Nanobody design against a Gemmatimonadota DUF4254 protein

The nanobody covers a mostly helical surface near the N-terminus of a DUF4254 domain-containing protein from Gemmatimonadota. The patch runs from an exposed aspartate, across a hydrophobic isoleucine and leucine, to a group of aromatic and charged side chains. All structures here are computed models, and every outcome is a prediction drawn from them, not a measurement.

Target sequence: MAETVGSLADKLSIVELKIYHMQEQADRADADAEFRARCLDRLSVLRAQRDDLAEELTTLLADVASGRVVPKVYRQFKMYNDPQYRAPS

Starting nanobody: QVQLQESGGGLVQPGGSLRLSCIASGRTSGLLAMGWFRQVPGKERTFVSGIGLGLGSTYYVNSVKGRFTISRDRAKNTVYLQMNSLKPEDTAVYYCAAHSFSERKTYWGQGTQVTVSS

Backbone model:
Amino acid sequence: MAETVGSLADKLSIVELKIYHMQEQADRADADAEFRARCLDRLSVLRAQRDDLAEELTTLLADVASGRVVPKVYRQFKMYNDPQYRAPS
Amino acid sequence: QVQLQESGGGLVQPGGSLRLSCIASGRTSGLLAMGWFRQVPGKERTFVSGIGLGLGSTYYVNSVKGRFTISRDRAKNTVYLQMNSLKPEDTAVYYCAAHSFSERKTYWGQGTQVTVSS
Repeated sequence: MAETVGSLADKLSIVELKIYHMQEQADRADADAEFRARCLDRLSVLRAQRDDLAEELTTLLADVASGRVVPKVYRQFKMYNDPQYRAPS
Repeated sequence: QVQLQESGGGLVQPGGSLRLSCIASGRTSGLLAMGWFRQVPGKERTFVSGIGLGLGSTYYVNSVKGRFTISRDRAKNTVYLQMNSLKPEDTAVYYCAAHSFSERKTYWGQGTQVTVSS
């Protein structure tokens, strides 16, 4: 499925939920070094996923602002210029 | 402050169904996501399913995909986990969690036991 601004924002929020949970696990006073190391490895993966989603959202927002993508929620009635005037550069 | 209250756990046979509920109360306007984690005694608590509180996009760990459905009732500040085709490996304490971006904090419920056994 194609992503929307809302779906990416939802994905980011759920990844944040996972990150905060894993950080709490890593910070447990009863965590031994091996458990803490596993948590940190998982955190590095989750943070990379968050960064990728944030980049994807940033790109989508730029595409929406430029008119290259028309948001599902906001149907713009031909705010673009007539195509016969605009040649691809 | 956000308070989370789970309900709906119980004992069920393999192949059975349960529906978990989680009611959020307090200062809930800052919550951006809610979800379910589960913990088997002696093991770490793990993610099961989440729902974004914007559009209601849903996410599932692979082991429950197709069997569990997360949903919400925005008016009641309640999130549900419909668990179908339950297996013995689904036995765990299920915890509701909610994430507040503005507070940079995750809130947890007290948990509800789900036991799948013949």

Numbering is sequential along each chain and follows no antibody scheme. In the starting model, binder CDR2 residues G54 to S57 hydrogen bond through their backbone to target D10. Binder F47 and Y59 rest on target I14, while H99 in CDR3 lies against target E16, L17 and Y20. The framework surrounds target H21 with F37, R45 and W108, and its E44 forms a salt bridge with target R42. All mutations are in the binder.

1. The first candidate combines G52N and R104K. G52 in CDR2 grazes target D10 and I14, and R104 in CDR3 leans on target Y20. It ranks far worse than the starting design, and no reliable bound arrangement emerges. Asparagine may crowd the loop around target D10, but its effect cannot be separated from that of the lysine.

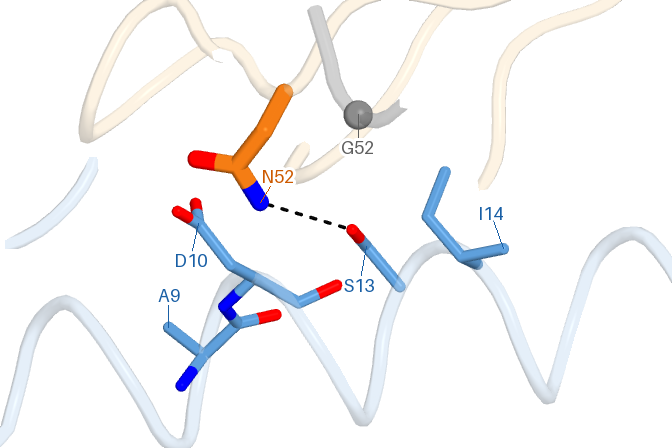
G52N near target D10, S13 and I14, with the old side chain gray, the new one orange and target residues blue. Each close-up shows one of several predicted models, with close polar atoms joined by dashes; the text follows the consensus of the predictions, so the two can differ.

2. G54A adds a methyl group to a CDR2 glycine whose backbone bonds to target D10. The mutation is predicted to improve binding greatly and is carried forward. A54 keeps that bond and meets target G6, while binder L53 gains a backbone bond to D10 and binder A33 loses contact with target I14. Alanine probably steadies the loop in a shape that suits the aspartate.

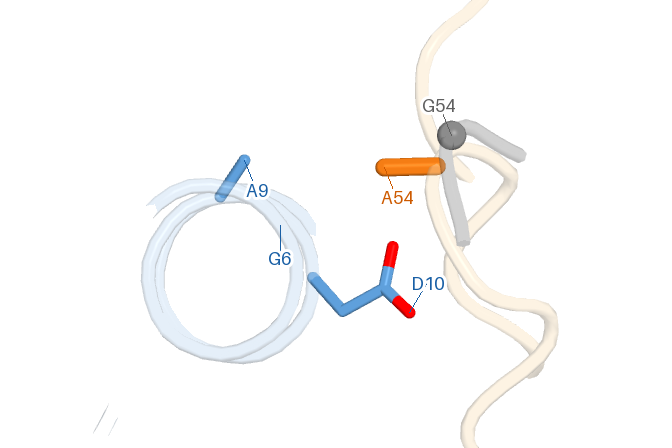
G54A beside target G6, A9 and D10.

3. G52S and A54R enlarge two small CDR2 residues, the glycine skirting target D10 and I14 and the alanine touching target G6 and D10. This candidate ranks far below the best design so far. Its placement is too uncertain to assign contacts. The loop may lack room for either side chain, or for both.

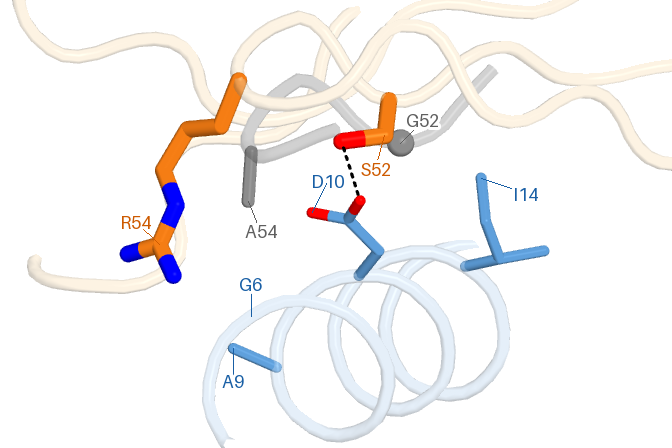
G52S and A54R with target G6, A9, D10 and I14.

4. A54G restores glycine beside target G6 and D10, and H99F replaces the histidine lying on target E16, L17 and Y20. Together they are predicted to impair binding severely, leaving no dependable model of the complex. Undoing the helpful alanine likely contributes, so phenylalanine cannot be judged separately.

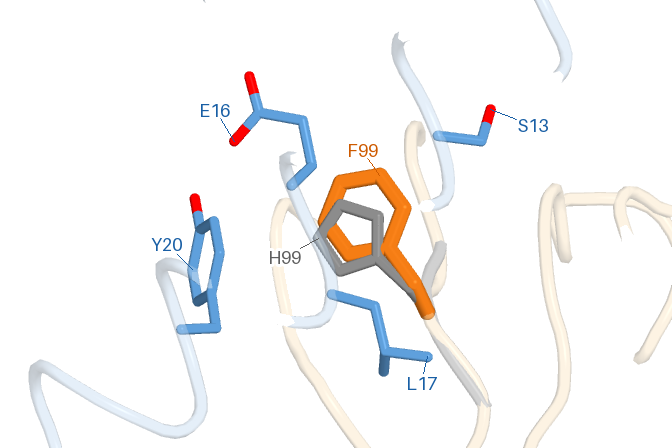
H99F laid onto the earlier design's pose, near target S13, E16, L17 and Y20.

5. G50Y alters a CDR2 glycine in marginal contact with target I14, and A54R replaces the alanine at target G6 and D10. The pair ranks far worse and cannot be placed with confidence. Crowding is a plausible cause. Both candidates with R54 fare badly, though each also loses a glycine.

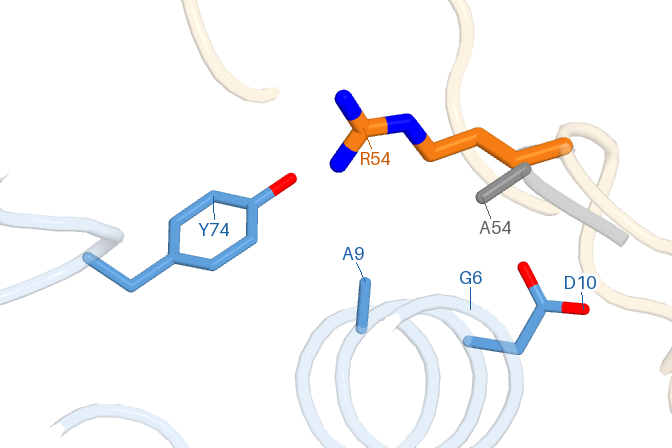
A54R among target G6, A9, D10 and Y74.

6. G35Y puts an aromatic ring on a CDR1 position that only just reaches target L17. Predicted binding falls sharply, with no trustworthy pose. Binder F37 and H99 already lie against that leucine, so there is probably little space for tyrosine.

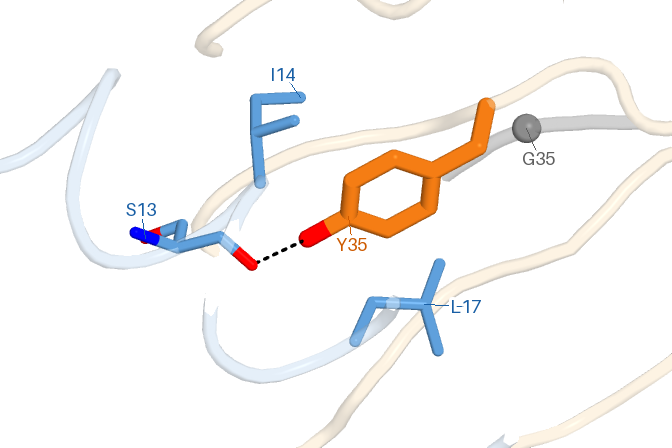
G35Y near target S13, I14 and L17.

7. H99Y and R104Y bring two tyrosines into CDR3. H99 contacts target E16, L17 and Y20, while R104 now makes a backbone hydrogen bond to Y20 and sits near the like charge of target R50. The candidate ranks worse. Y99 gains target S13 but loses Y20, Y104 hydrogen bonds to target E16 and R50, and binder K105 settles against Y20. The new bonds and the relief of charge repulsion may not repay a poorer fit at position 99, although the contacts alone do not explain the result.

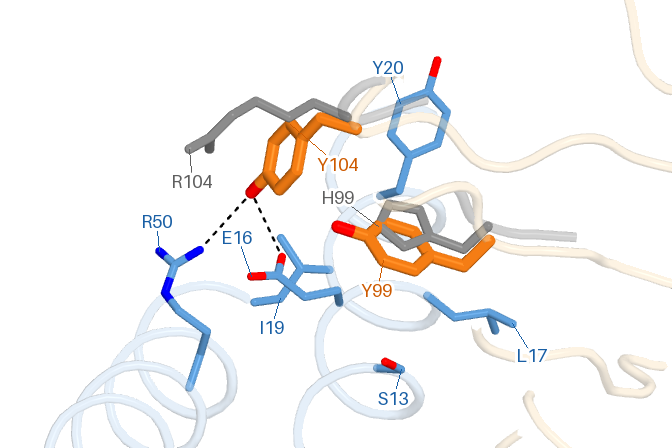
H99Y and R104Y with target S13, E16, L17, Y20 and R50.

8. G56N changes a CDR2 glycine that bonds to target D10 through its backbone, and H99L changes the histidine over target E16, L17 and Y20. This candidate ranks better and becomes the best design so far. N56 preserves the backbone bond, L99 adds target S13 to the histidine's partners, and binder Y59 now also touches target D10. A nonpolar leucine plausibly suits the surface around target L17 and Y20, but either mutation could supply the gain.

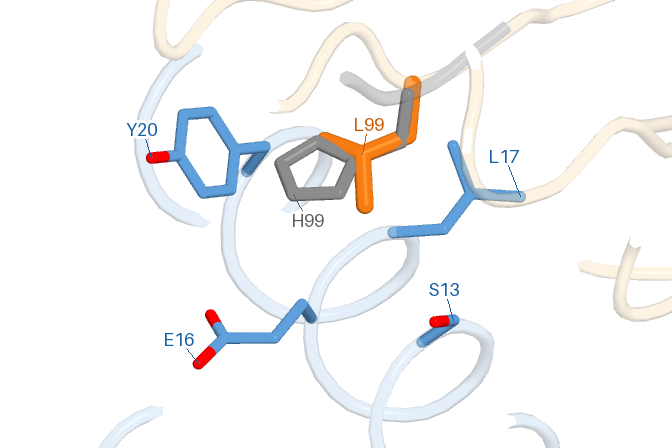
H99L against target S13, E16, L17 and Y20.

9. Y59P replaces the CDR2 tyrosine that spans target D10, K11 and I14 and hydrogen bonds to the K11 backbone. It is predicted to impair binding heavily. Proline retains only I14, and a new contact between binder T106 and target L17 does not compensate. Losing the ring and hydroxyl is the likely cause, and proline may also distort the strand.

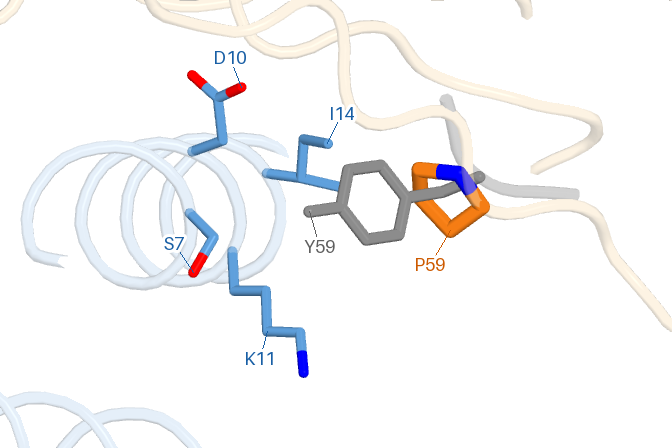
Y59P beside target S7, D10, K11 and I14.

10. I51L swaps isomers at a CDR2 position that brushes target I14. The ranking is essentially unchanged, and I51 stays. Leucine is just as peripheral, and binder Y59 loses its contact with target D10. This side chain seems to contribute little directly to the interface.

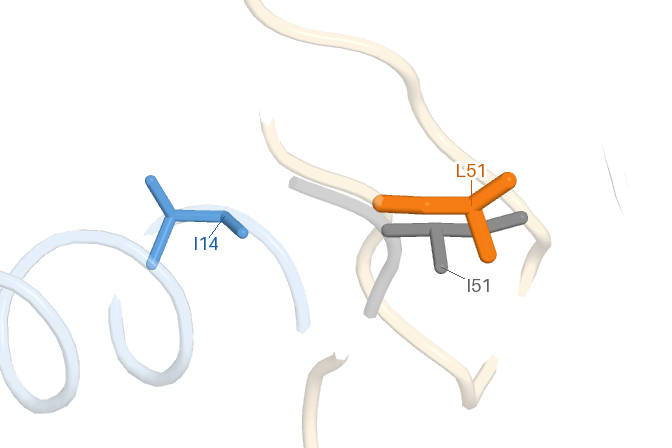
I51L near target I14.

11. A33L enlarges the CDR1 alanine resting on target S13, and L99Y replaces the leucine covering target S13, E16, L17 and Y20. The result ranks far worse, with no credible bound pose. Since Y99 still allows a pose in candidate 7, crowding by L33, alone or with the tyrosine, is a reasonable suspicion.

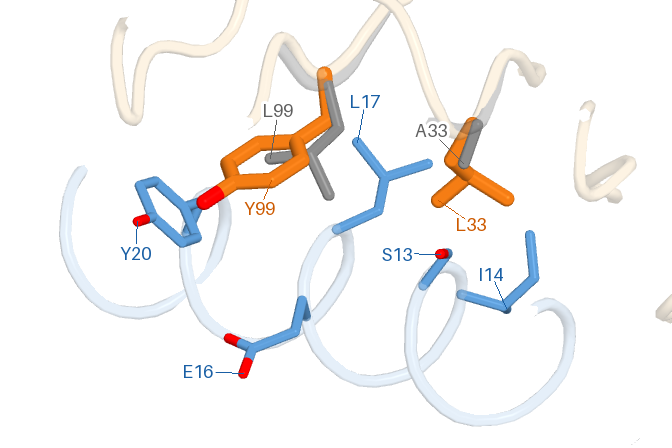
A33L and L99Y laid onto the earlier design's pose, with target S13, I14, E16, L17 and Y20.

12. L32D puts a charge on a CDR1 residue at the fringe of target S13. L55I reshapes a CDR2 residue that lies on target G6 and S7 and makes a backbone bond to D10. The pair is predicted to improve binding, and both are carried forward. Each position keeps its contacts, while binder F101 gains one with target E16. A subtle shift of the loops may be responsible, but neither mutation can be credited alone.

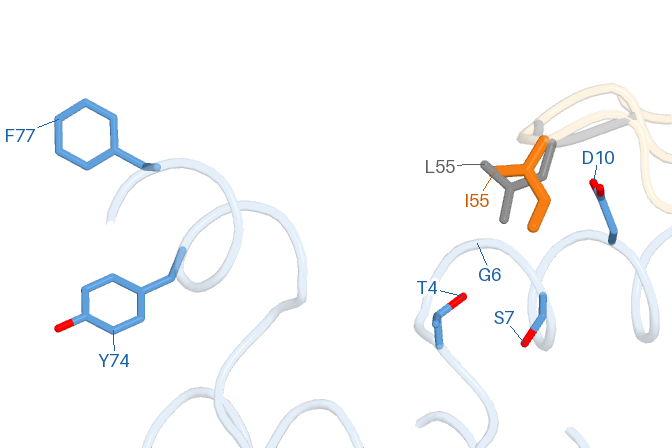
L55I near target T4, G6, S7 and D10.

13. G52R and A54H introduce bulky residues at the glycine bordering target D10 and I14 and at the alanine whose backbone bonds to D10. Against the best design so far, this ranks far worse. No reliable complex is found, again suggesting that this turn needs small residues.

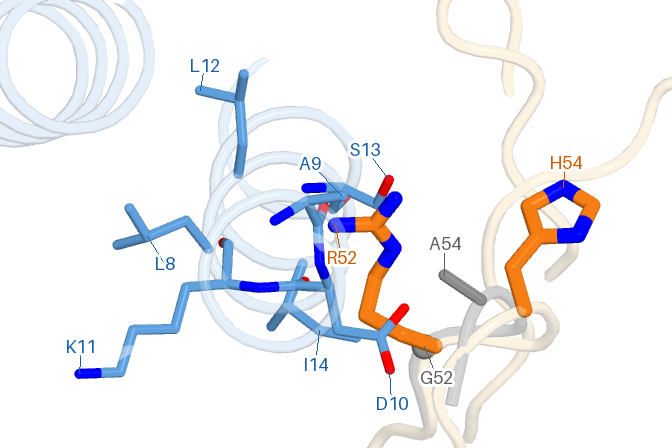
G52R and A54H laid onto the earlier design's pose, along target A9, D10, S13 and I14.

14. G52E alone changes the same glycine next to target D10 and I14. Predicted binding is greatly impaired, and the pose is unresolved. A mutation at position 52 is therefore sufficient for a large loss. Glutamate may repel target D10, but candidates with asparagine, serine or arginine here also fare badly, so tight space or a need for glycine's backbone freedom is the more general inference.

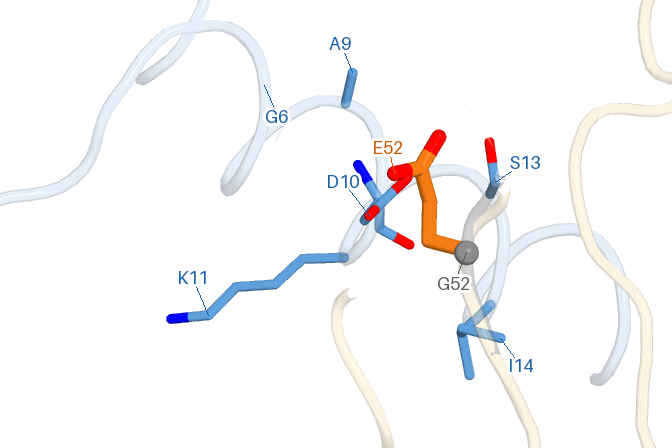
G52E laid onto the earlier design's pose, near target A9, D10, S13 and I14.

15. T106I replaces a CDR3 threonine that lightly touches target L17, Y20 and E24. The candidate ranks about level with the best design so far, so T106 remains. Isoleucine fits more closely against those residues and reaches target H21. The contacts do not explain why this extra packing brings no benefit.

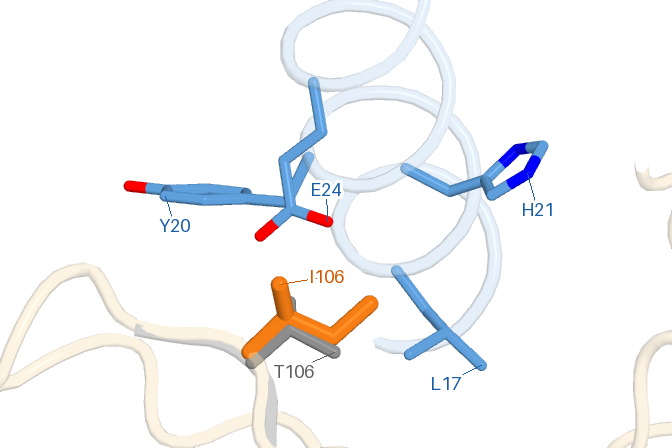
T106I with target L17, Y20, H21 and E24.

16. I55K and L99S make two hydrophobic positions polar. I55 contacts target G6, S7 and D10, and L99 covers target S13, E16, L17 and Y20. The candidate ranks far worse. K55 keeps G6 and the backbone bond to D10 but loses S7, while S99 reaches only L17. Reduced packing is the likely reason, with each mutation's share unknown.

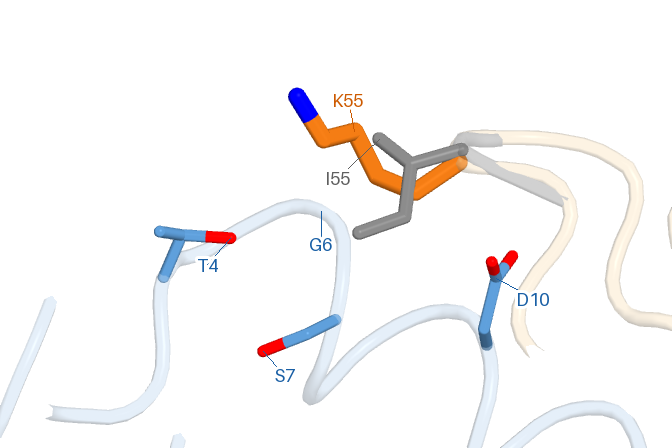
I55K with the old binder laid onto the new pose, beside target T4, G6, S7 and D10.

The best design overall is candidate 12, which carries L32D, G54A, L55I, G56N and H99L. It ranks far better than the starting nanobody, and its interface is predicted with confidence.

Final nanobody: QVQLQESGGGLVQPGGSLRLSCIASGRTSGLDAMGWFRQVPGKERTFVSGIGLAINSTYYVNSVKGRFTISRDRAKNTVYLQMNSLKPEDTAVYYCAALSFSERKTYWGQGTQVTVSS

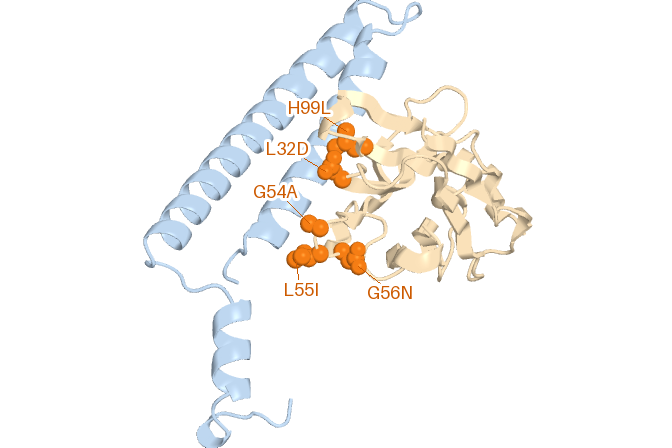
The whole final complex, with the target pale blue, the binder pale orange and side chains that differ from the start as orange spheres.

Against this target, the predictions favor a compact CDR2 that wraps target D10 in backbone hydrogen bonds from binder residues 53 to 57, aided by the S57 side chain. They prefer glycine at binder position 52, alanine at 54 and tyrosine at 59, where the ring covers target K11 and I14. They also favor aliphatic residues at 55, against target G6 and S7, and at 99, across target S13, E16, L17 and Y20. Those two preferences, like binder D32 and N56, rest on paired mutations.

The rest of the modelled interface relies on the unmutated framework. Binder F37, F47 and W108 supply aromatic packing along target I14, L17 and H21, while binder E44 and R45 pair with target R42 and E24. The predictions disfavor replacing binder G52, tyrosine at 35 and proline at 59, and, less certainly, bulk at 33, 50 or 54. Extra contacts at 104 or 106 do not by themselves signal better predicted binding.